# Swapping side chains in an antibody Fv against FlgB

The target is flagellar basal body rod protein FlgB, from the PVC group.

Target sequence: MNETLQVLDKLLDVSALRQRVLANNIANINTPGFKREDVTFRDAFKEAIESGSRQKIEAVQPEVEKDMTAPSRPDGNTVSMQDEMAAMTENGLLYTLATKLASAKYSRLHAVIKSR

Starting Fv, numbered sequentially along each chain: VH: QVQLVQSGAEVKKPGSSVKVSCKASGGSSGFEVISWVRQAPGQGLEWMGWIVPEVGVTNYAQKFQGRVIITADESSNTAYMELNSLKSEDTAVYYCAKYDLMKILLLFGDDDDLEEIWGQGTMVTVSS VL: DIVLTQTPLSLPVSLGDQASISCRSSQSLNKYSRFSSLHWYLQKPGQSPKLLIYKISNRASGVPDRFSGSGSGTDFTLKISRVEAEDLGVYFCSQDGFFLSTTFGAGTKLELK

All structures and binding effects described here are predicted by computation, and none has been measured.

## 1. Light-chain Y32→F

What happens when this CDR-L1 tyrosine loses its hydroxyl?

Result: The swap is computed to be about neutral, so the starting sequence remains the working design. Y32 rests against target R36 and D83 and makes a backbone hydrogen bond to target R18, whereas phenylalanine lies against target D38, T40 and D67. Light-chain K31 and S33 also lose their hydrogen bonds to the target. The ring's new partners may make up for these losses.

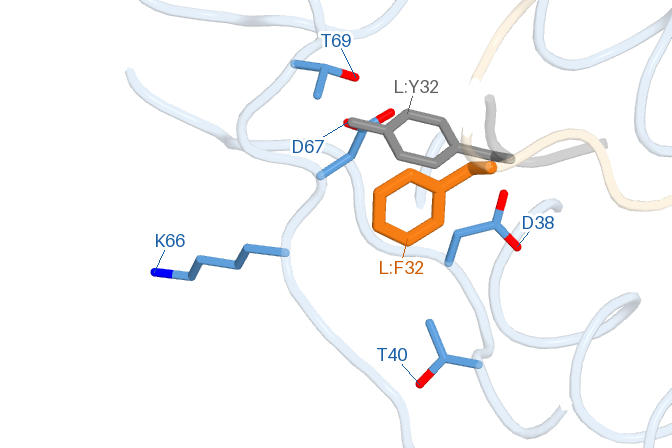
Light-chain Y32→F near target D38, T40 and D67, with the old binder laid onto the new pose, the old side chain gray, the new one orange and target residues blue. Here and below, any dashes link polar atoms that lie close in one sampled model; some don't hold up in repeat predictions, and the text doesn't count them.

## 2. Light-chain F99→Y

What does an added hydroxyl do in CDR-L3?

Result: The computed effect is negligible, and the swap is dropped. The binder repositions, and the ring leaves target L93 and L97 for A86 and E90, with a backbone hydrogen bond to the latter. Heavy-chain N59 and light-chain L100 take over against target L93, while several other contacts lapse. One arrangement seems to replace another of similar worth.

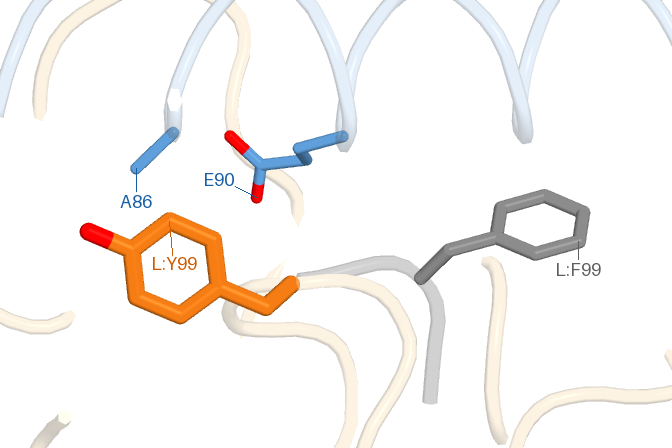
Light-chain F99→Y with target A86 and E90, the old binder overlaid on the new pose.

## 3. Heavy-chain V55→K + heavy-chain D110→N + light-chain N30→Q

How does the Fv respond to swaps in CDR-H2, CDR-H3 and CDR-L1 at once?

Result: This variant is computed to be strongly unfavorable and is discarded. It cannot be placed reliably on the target, so its contacts are unknown. Beforehand, heavy-chain V55 sits against target K100 and L101, while the other two residues only graze the target. A lysine beside target K100 could bring repulsion and spoil nonpolar packing, but its effect is not isolated.

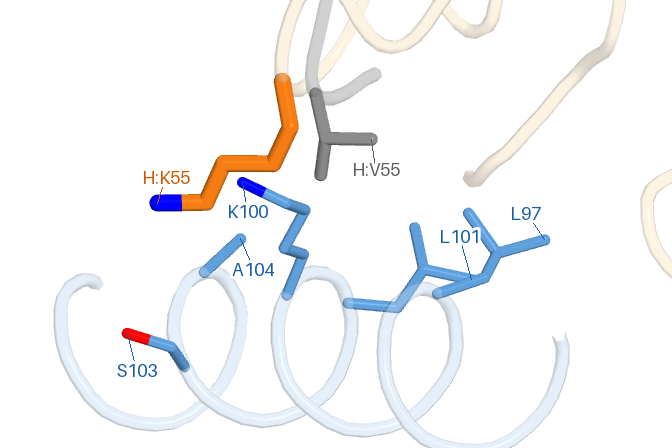
Heavy-chain V55→K with target L97, K100, L101 and A104.

## 4. Light-chain F98→L

Does it matter whether this CDR-L3 side chain is aromatic?

Result: Leucine is computed to be roughly neutral and is not kept. F98 lies across target T89, E90 and L93, while the smaller leucine finds no lasting partner. New contacts may compensate: light-chain F99 reaches target E90, light-chain R34 hydrogen-bonds to the backbone of target V39, and heavy-chain F108 meets target I49.

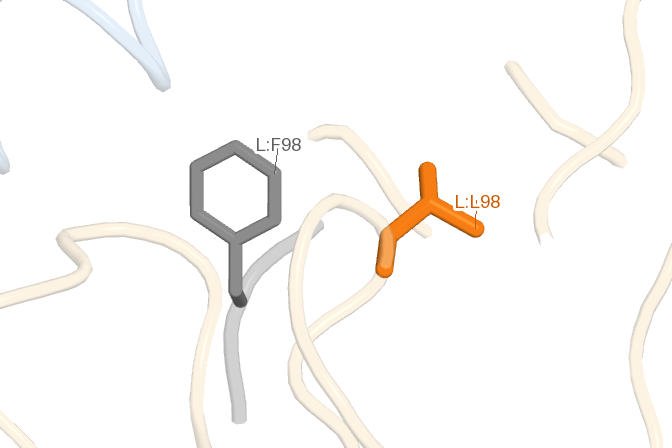
Light-chain F98→L, the old binder overlaid on the new pose, with no target residue near enough to draw.

## 5. Heavy-chain E54→D + heavy-chain F108→Y + light-chain N30→S

What follows from shortening an acid in CDR-H2, adding a hydroxyl in CDR-H3 and trimming a CDR-L1 residue?

Result: The computed outcome hardly moves, and the working design stands. Heavy-chain D54 keeps the salt bridge to target R108 but gives up target L101. Heavy-chain Y108 gains a backbone hydrogen bond to target R42, and light-chain S30 loses a faint touch on target A86. Either acid can evidently reach the arginine in these models.

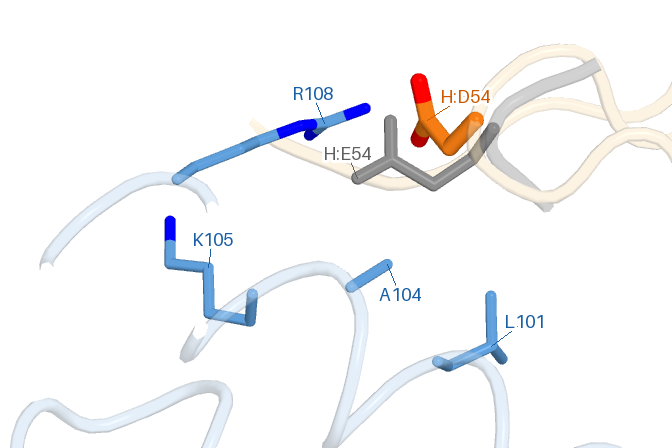
Heavy-chain E54→D with target L101, A104, K105 and R108.

## 6. Heavy-chain S29→L

What about a larger, nonpolar residue in CDR-H1?

Result: No appreciable change is computed, and serine stays. S29 only brushes target K105, and leucine makes no consistent contact. Elsewhere, light-chain F99 loses target L97. A hydrophobic side chain presumably adds little without a surface to bury itself against.

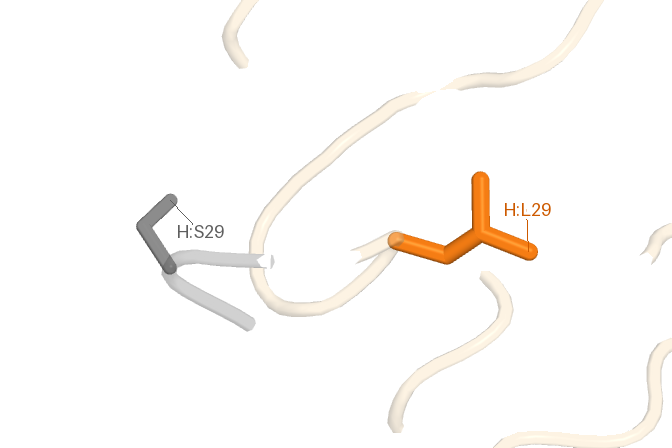
Heavy-chain S29→L, the old binder overlaid on the new pose, with no target residue in drawing range.

## 7. Light-chain L100→Q

What if a CDR-L3 leucine becomes polar?

Result: The swap is computed to be favorable, and this variant becomes the working design. Neither leucine nor glutamine holds a stable contact with the target, so local contacts do not explain the gain. Elsewhere, heavy-chain L105 reaches target L11, heavy-chain S29 makes a backbone hydrogen bond to target K105, and light-chain R34 settles against target R18. Light-chain F98 leaves target T89 and E90 and now lies on L97. The effect may be indirect, through how the loops sit.

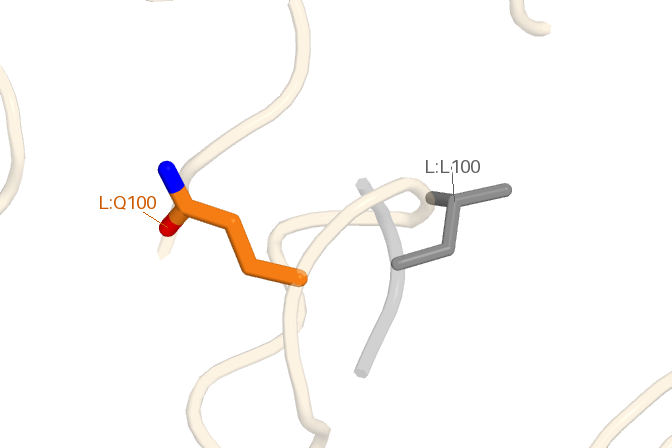
Light-chain L100→Q, the old binder overlaid on the new pose, with no target residue close enough to show.

## 8. Light-chain N30→H + K31→E + F98→L

How does a charge reversal in CDR-L1 fare alongside two other light-chain swaps?

Result: The combination is computed to be unfavorable and is set aside. Light-chain K31 sits loosely by target A70, P71 and D83, and glutamate puts a negative charge beside that aspartate. Light-chain H30 loses faint contacts with target A86 and A87, and light-chain L98 lets go of target L97. Repulsion is a plausible cause, since F98→L alone was neutral, though that was on the starting sequence.

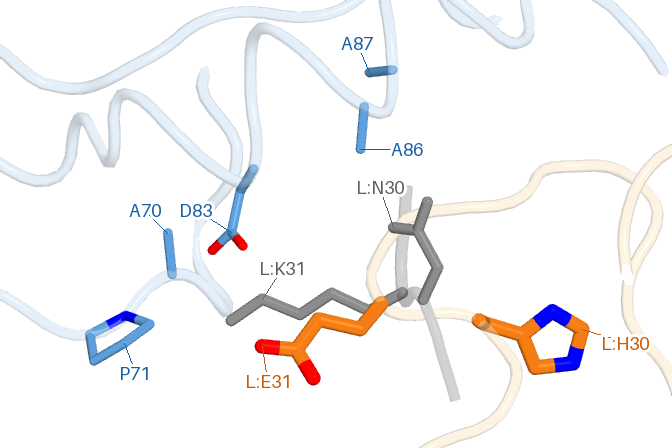
Light-chain K31→E and N30→H with target A70, P71, D83, A86 and A87.

## 9. Light-chain K31→D + Y32→E + R34→W

What do two acids and a tryptophan do to CDR-L1?

Result: Together they are computed to be unfavorable, so none is kept. The binder moves, and light-chain E32 loses the tyrosine's hydrogen bonds to target R18 and R36, while light-chain D31 only skims target R42. Light-chain W34 lies against target V14, R18, V39 and L94, but lacks the arginine's salt bridge to target D38 and hydrogen bonds to V39 and E90. The added packing may not repay the loop's lost polar contacts.

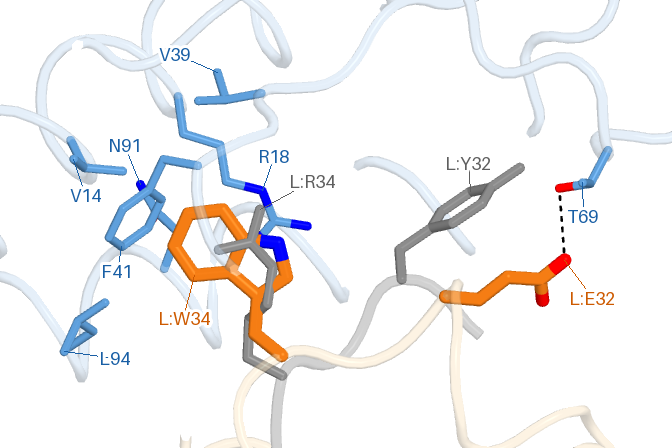
Light-chain R34→W and Y32→E with target V14, R18, V39, F41 and L94.

## 10. Heavy-chain F31→L + L106→M + D112→N

What comes of exchanging nonpolar residues in CDR-H1 and CDR-H3 while removing a CDR-H3 charge?

Result: The net effect is computed to be about neutral, leaving the working design unchanged. Heavy-chain L31 keeps target T4, L101 and K105 but loses L8. Heavy-chain M106 adds target L11 to the leucine's partners, V7, F45 and I49. Heavy-chain N112 removes a like-charge pairing with target E50 but makes no firm contact. Small gains and losses may cancel.

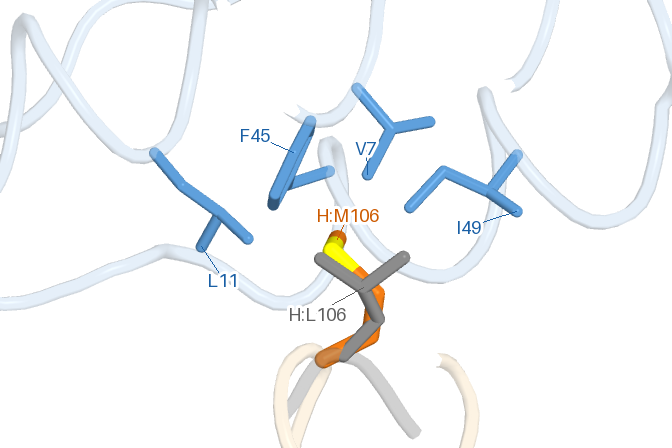
Heavy-chain L106→M with target V7, L11, F45 and I49.

## 11. Heavy-chain M102→S + light-chain F98→I + light-chain F99→I

What happens with smaller side chains in both CDR3 loops?

Result: A strongly unfavorable effect is computed, and the variant is dropped. Heavy-chain S102 loses methionine's contact with target V7. Both light-chain isoleucines touch target L94, but the rings' contacts with target L93 and L97 vanish. As the binder shifts, heavy-chain F31 also leaves target L8. Removing this much nonpolar bulk probably loosens the fit against the helices, though no single swap can be blamed.

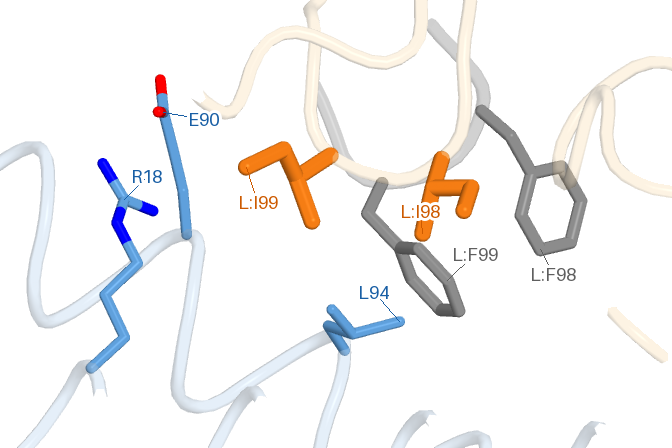
Light-chain F99→I and F98→I with target R18, E90 and L94, the old binder overlaid on the new pose.

## 12. Heavy-chain F31→H + light-chain F35→K + light-chain F98→Y

Can three phenylalanines give way to more polar residues?

Result: This set is computed to be unfavorable and is not carried forward. Heavy-chain F31 covers target T4, L8, L101 and K105, whereas histidine only grazes T4. Light-chain K35 abandons target E90 and L94 for a glancing contact with R42. With the binder reseated, light-chain Y98 moves from target L97 to R42 and L94. These leucine-rich surfaces likely suit nonpolar partners better.

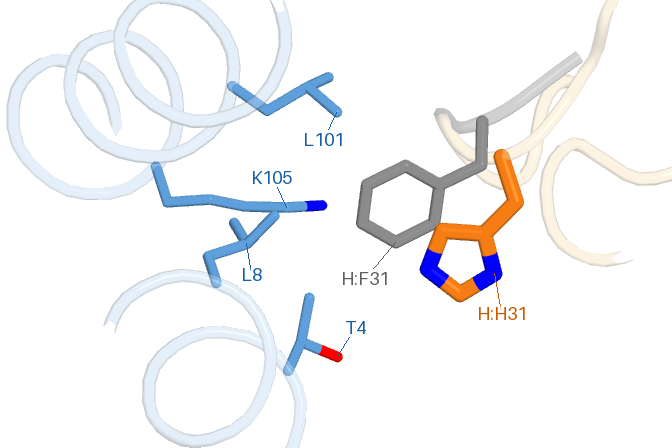
Heavy-chain F31→H with target T4, L8, L101 and K105.

## 13. Heavy-chain G30→I + heavy-chain F108→Y + light-chain R34→Y

What do an isoleucine in CDR-H1 and tyrosines in CDR-H3 and CDR-L1 bring?

Result: The trio is computed to be favorable and joins the working design. Where glycine hardly meets the target, heavy-chain I30 nestles against target T4, L8 and L101. Heavy-chain Y108 leans more fully on target R42, and heavy-chain D112 gains a salt bridge to target K46.

Light-chain Y34 gives up the salt bridge to target D38, but replaces a like-charge encounter with target R18 by a hydrogen bond. It retains packing against target F41 and hydrogen bonds to target V39 and E90. Added burial and relieved repulsion could both help, but the credit cannot be divided among the swaps.

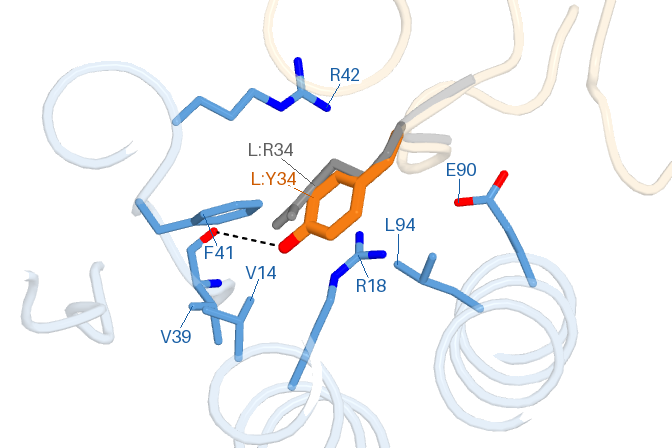
Light-chain R34→Y with target R18, V39, F41 and E90.

## 14. Light-chain F99→P

How does proline fare in CDR-L3?

Result: Proline is computed to be unfavorable, so phenylalanine stays. F99 spans target E90, L93, L94 and L97, while proline reaches only L93. Heavy-chain V57 and light-chain F98 also lose target L97. Since tyrosine was tolerated here earlier, the cost may reflect the missing aromatic ring, proline's constraint on the backbone, or both.

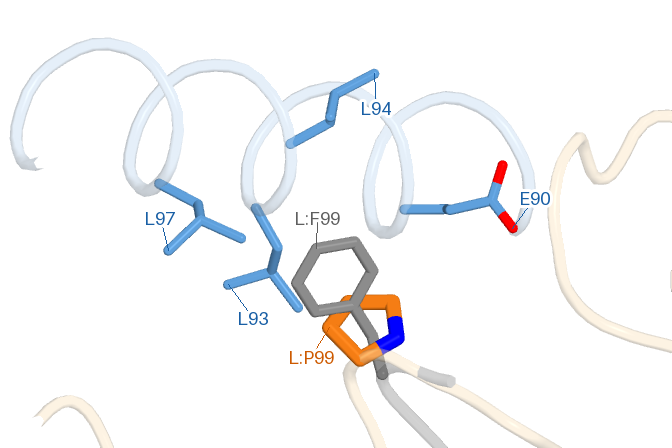
Light-chain F99→P with target E90, L93, L94 and L97.

## What does FlgB want from a binder?

The best design is variant 13, which carries heavy-chain G30→I + F108→Y and light-chain R34→Y + L100→Q. It is computed to be far more favorable than the start, with a confidently predicted interface.

Its sequence: VH: QVQLVQSGAEVKKPGSSVKVSCKASGGSSIFEVISWVRQAPGQGLEWMGWIVPEVGVTNYAQKFQGRVIITADESSNTAYMELNSLKSEDTAVYYCAKYDLMKILLLYGDDDDLEEIWGQGTMVTVSS VL: DIVLTQTPLSLPVSLGDQASISCRSSQSLNKYSYFSSLHWYLQKPGQSPKLLIYKISNRASGVPDRFSGSGSGTDFTLKISRVEAEDLGVYFCSQDGFFQSTTFGAGTKLELK

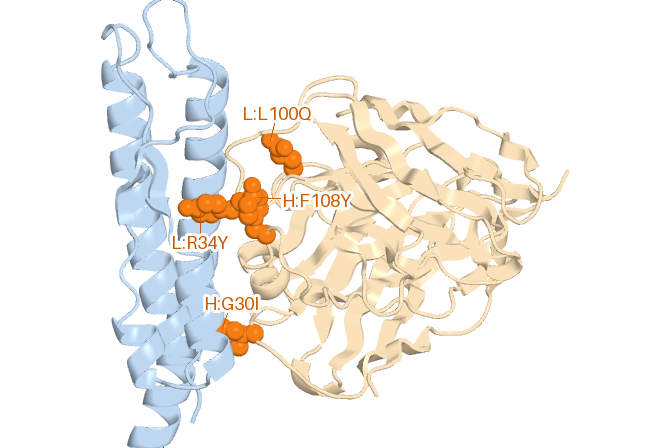
The whole final complex, with the target pale blue, the binder pale orange and side chains that differ from the start as orange spheres.

The predictions favor broad nonpolar coverage of the target's helices. Heavy-chain I30, F31 and M102 together cover target T4, V7, L8 and L101, and heavy-chain V52, V55 and V57 cover target L97 through L101. Light-chain F35, F98 and F99 cover target L93, L94 and L97, with an aromatic ring preferred at 99. Heavy-chain L105, L106 and Y108 meet target F41, R42 and F45.

Around that core, the models favor matched polar partners: heavy-chain acids at 54 and 74 for target R108, heavy-chain D112 for target K46, and light-chain K31 for target D83. Near target R18, they favor a neutral, hydrogen-bonding tyrosine at light-chain 34. Glutamine is preferred to leucine at light-chain 100, despite making no direct contact.

The predictions argue against proline at light-chain 99. On the less certain evidence of combined swaps, they also disfavor acids at light-chain 31 and 32, lysine at heavy-chain 55, and making several core side chains smaller or more polar at once.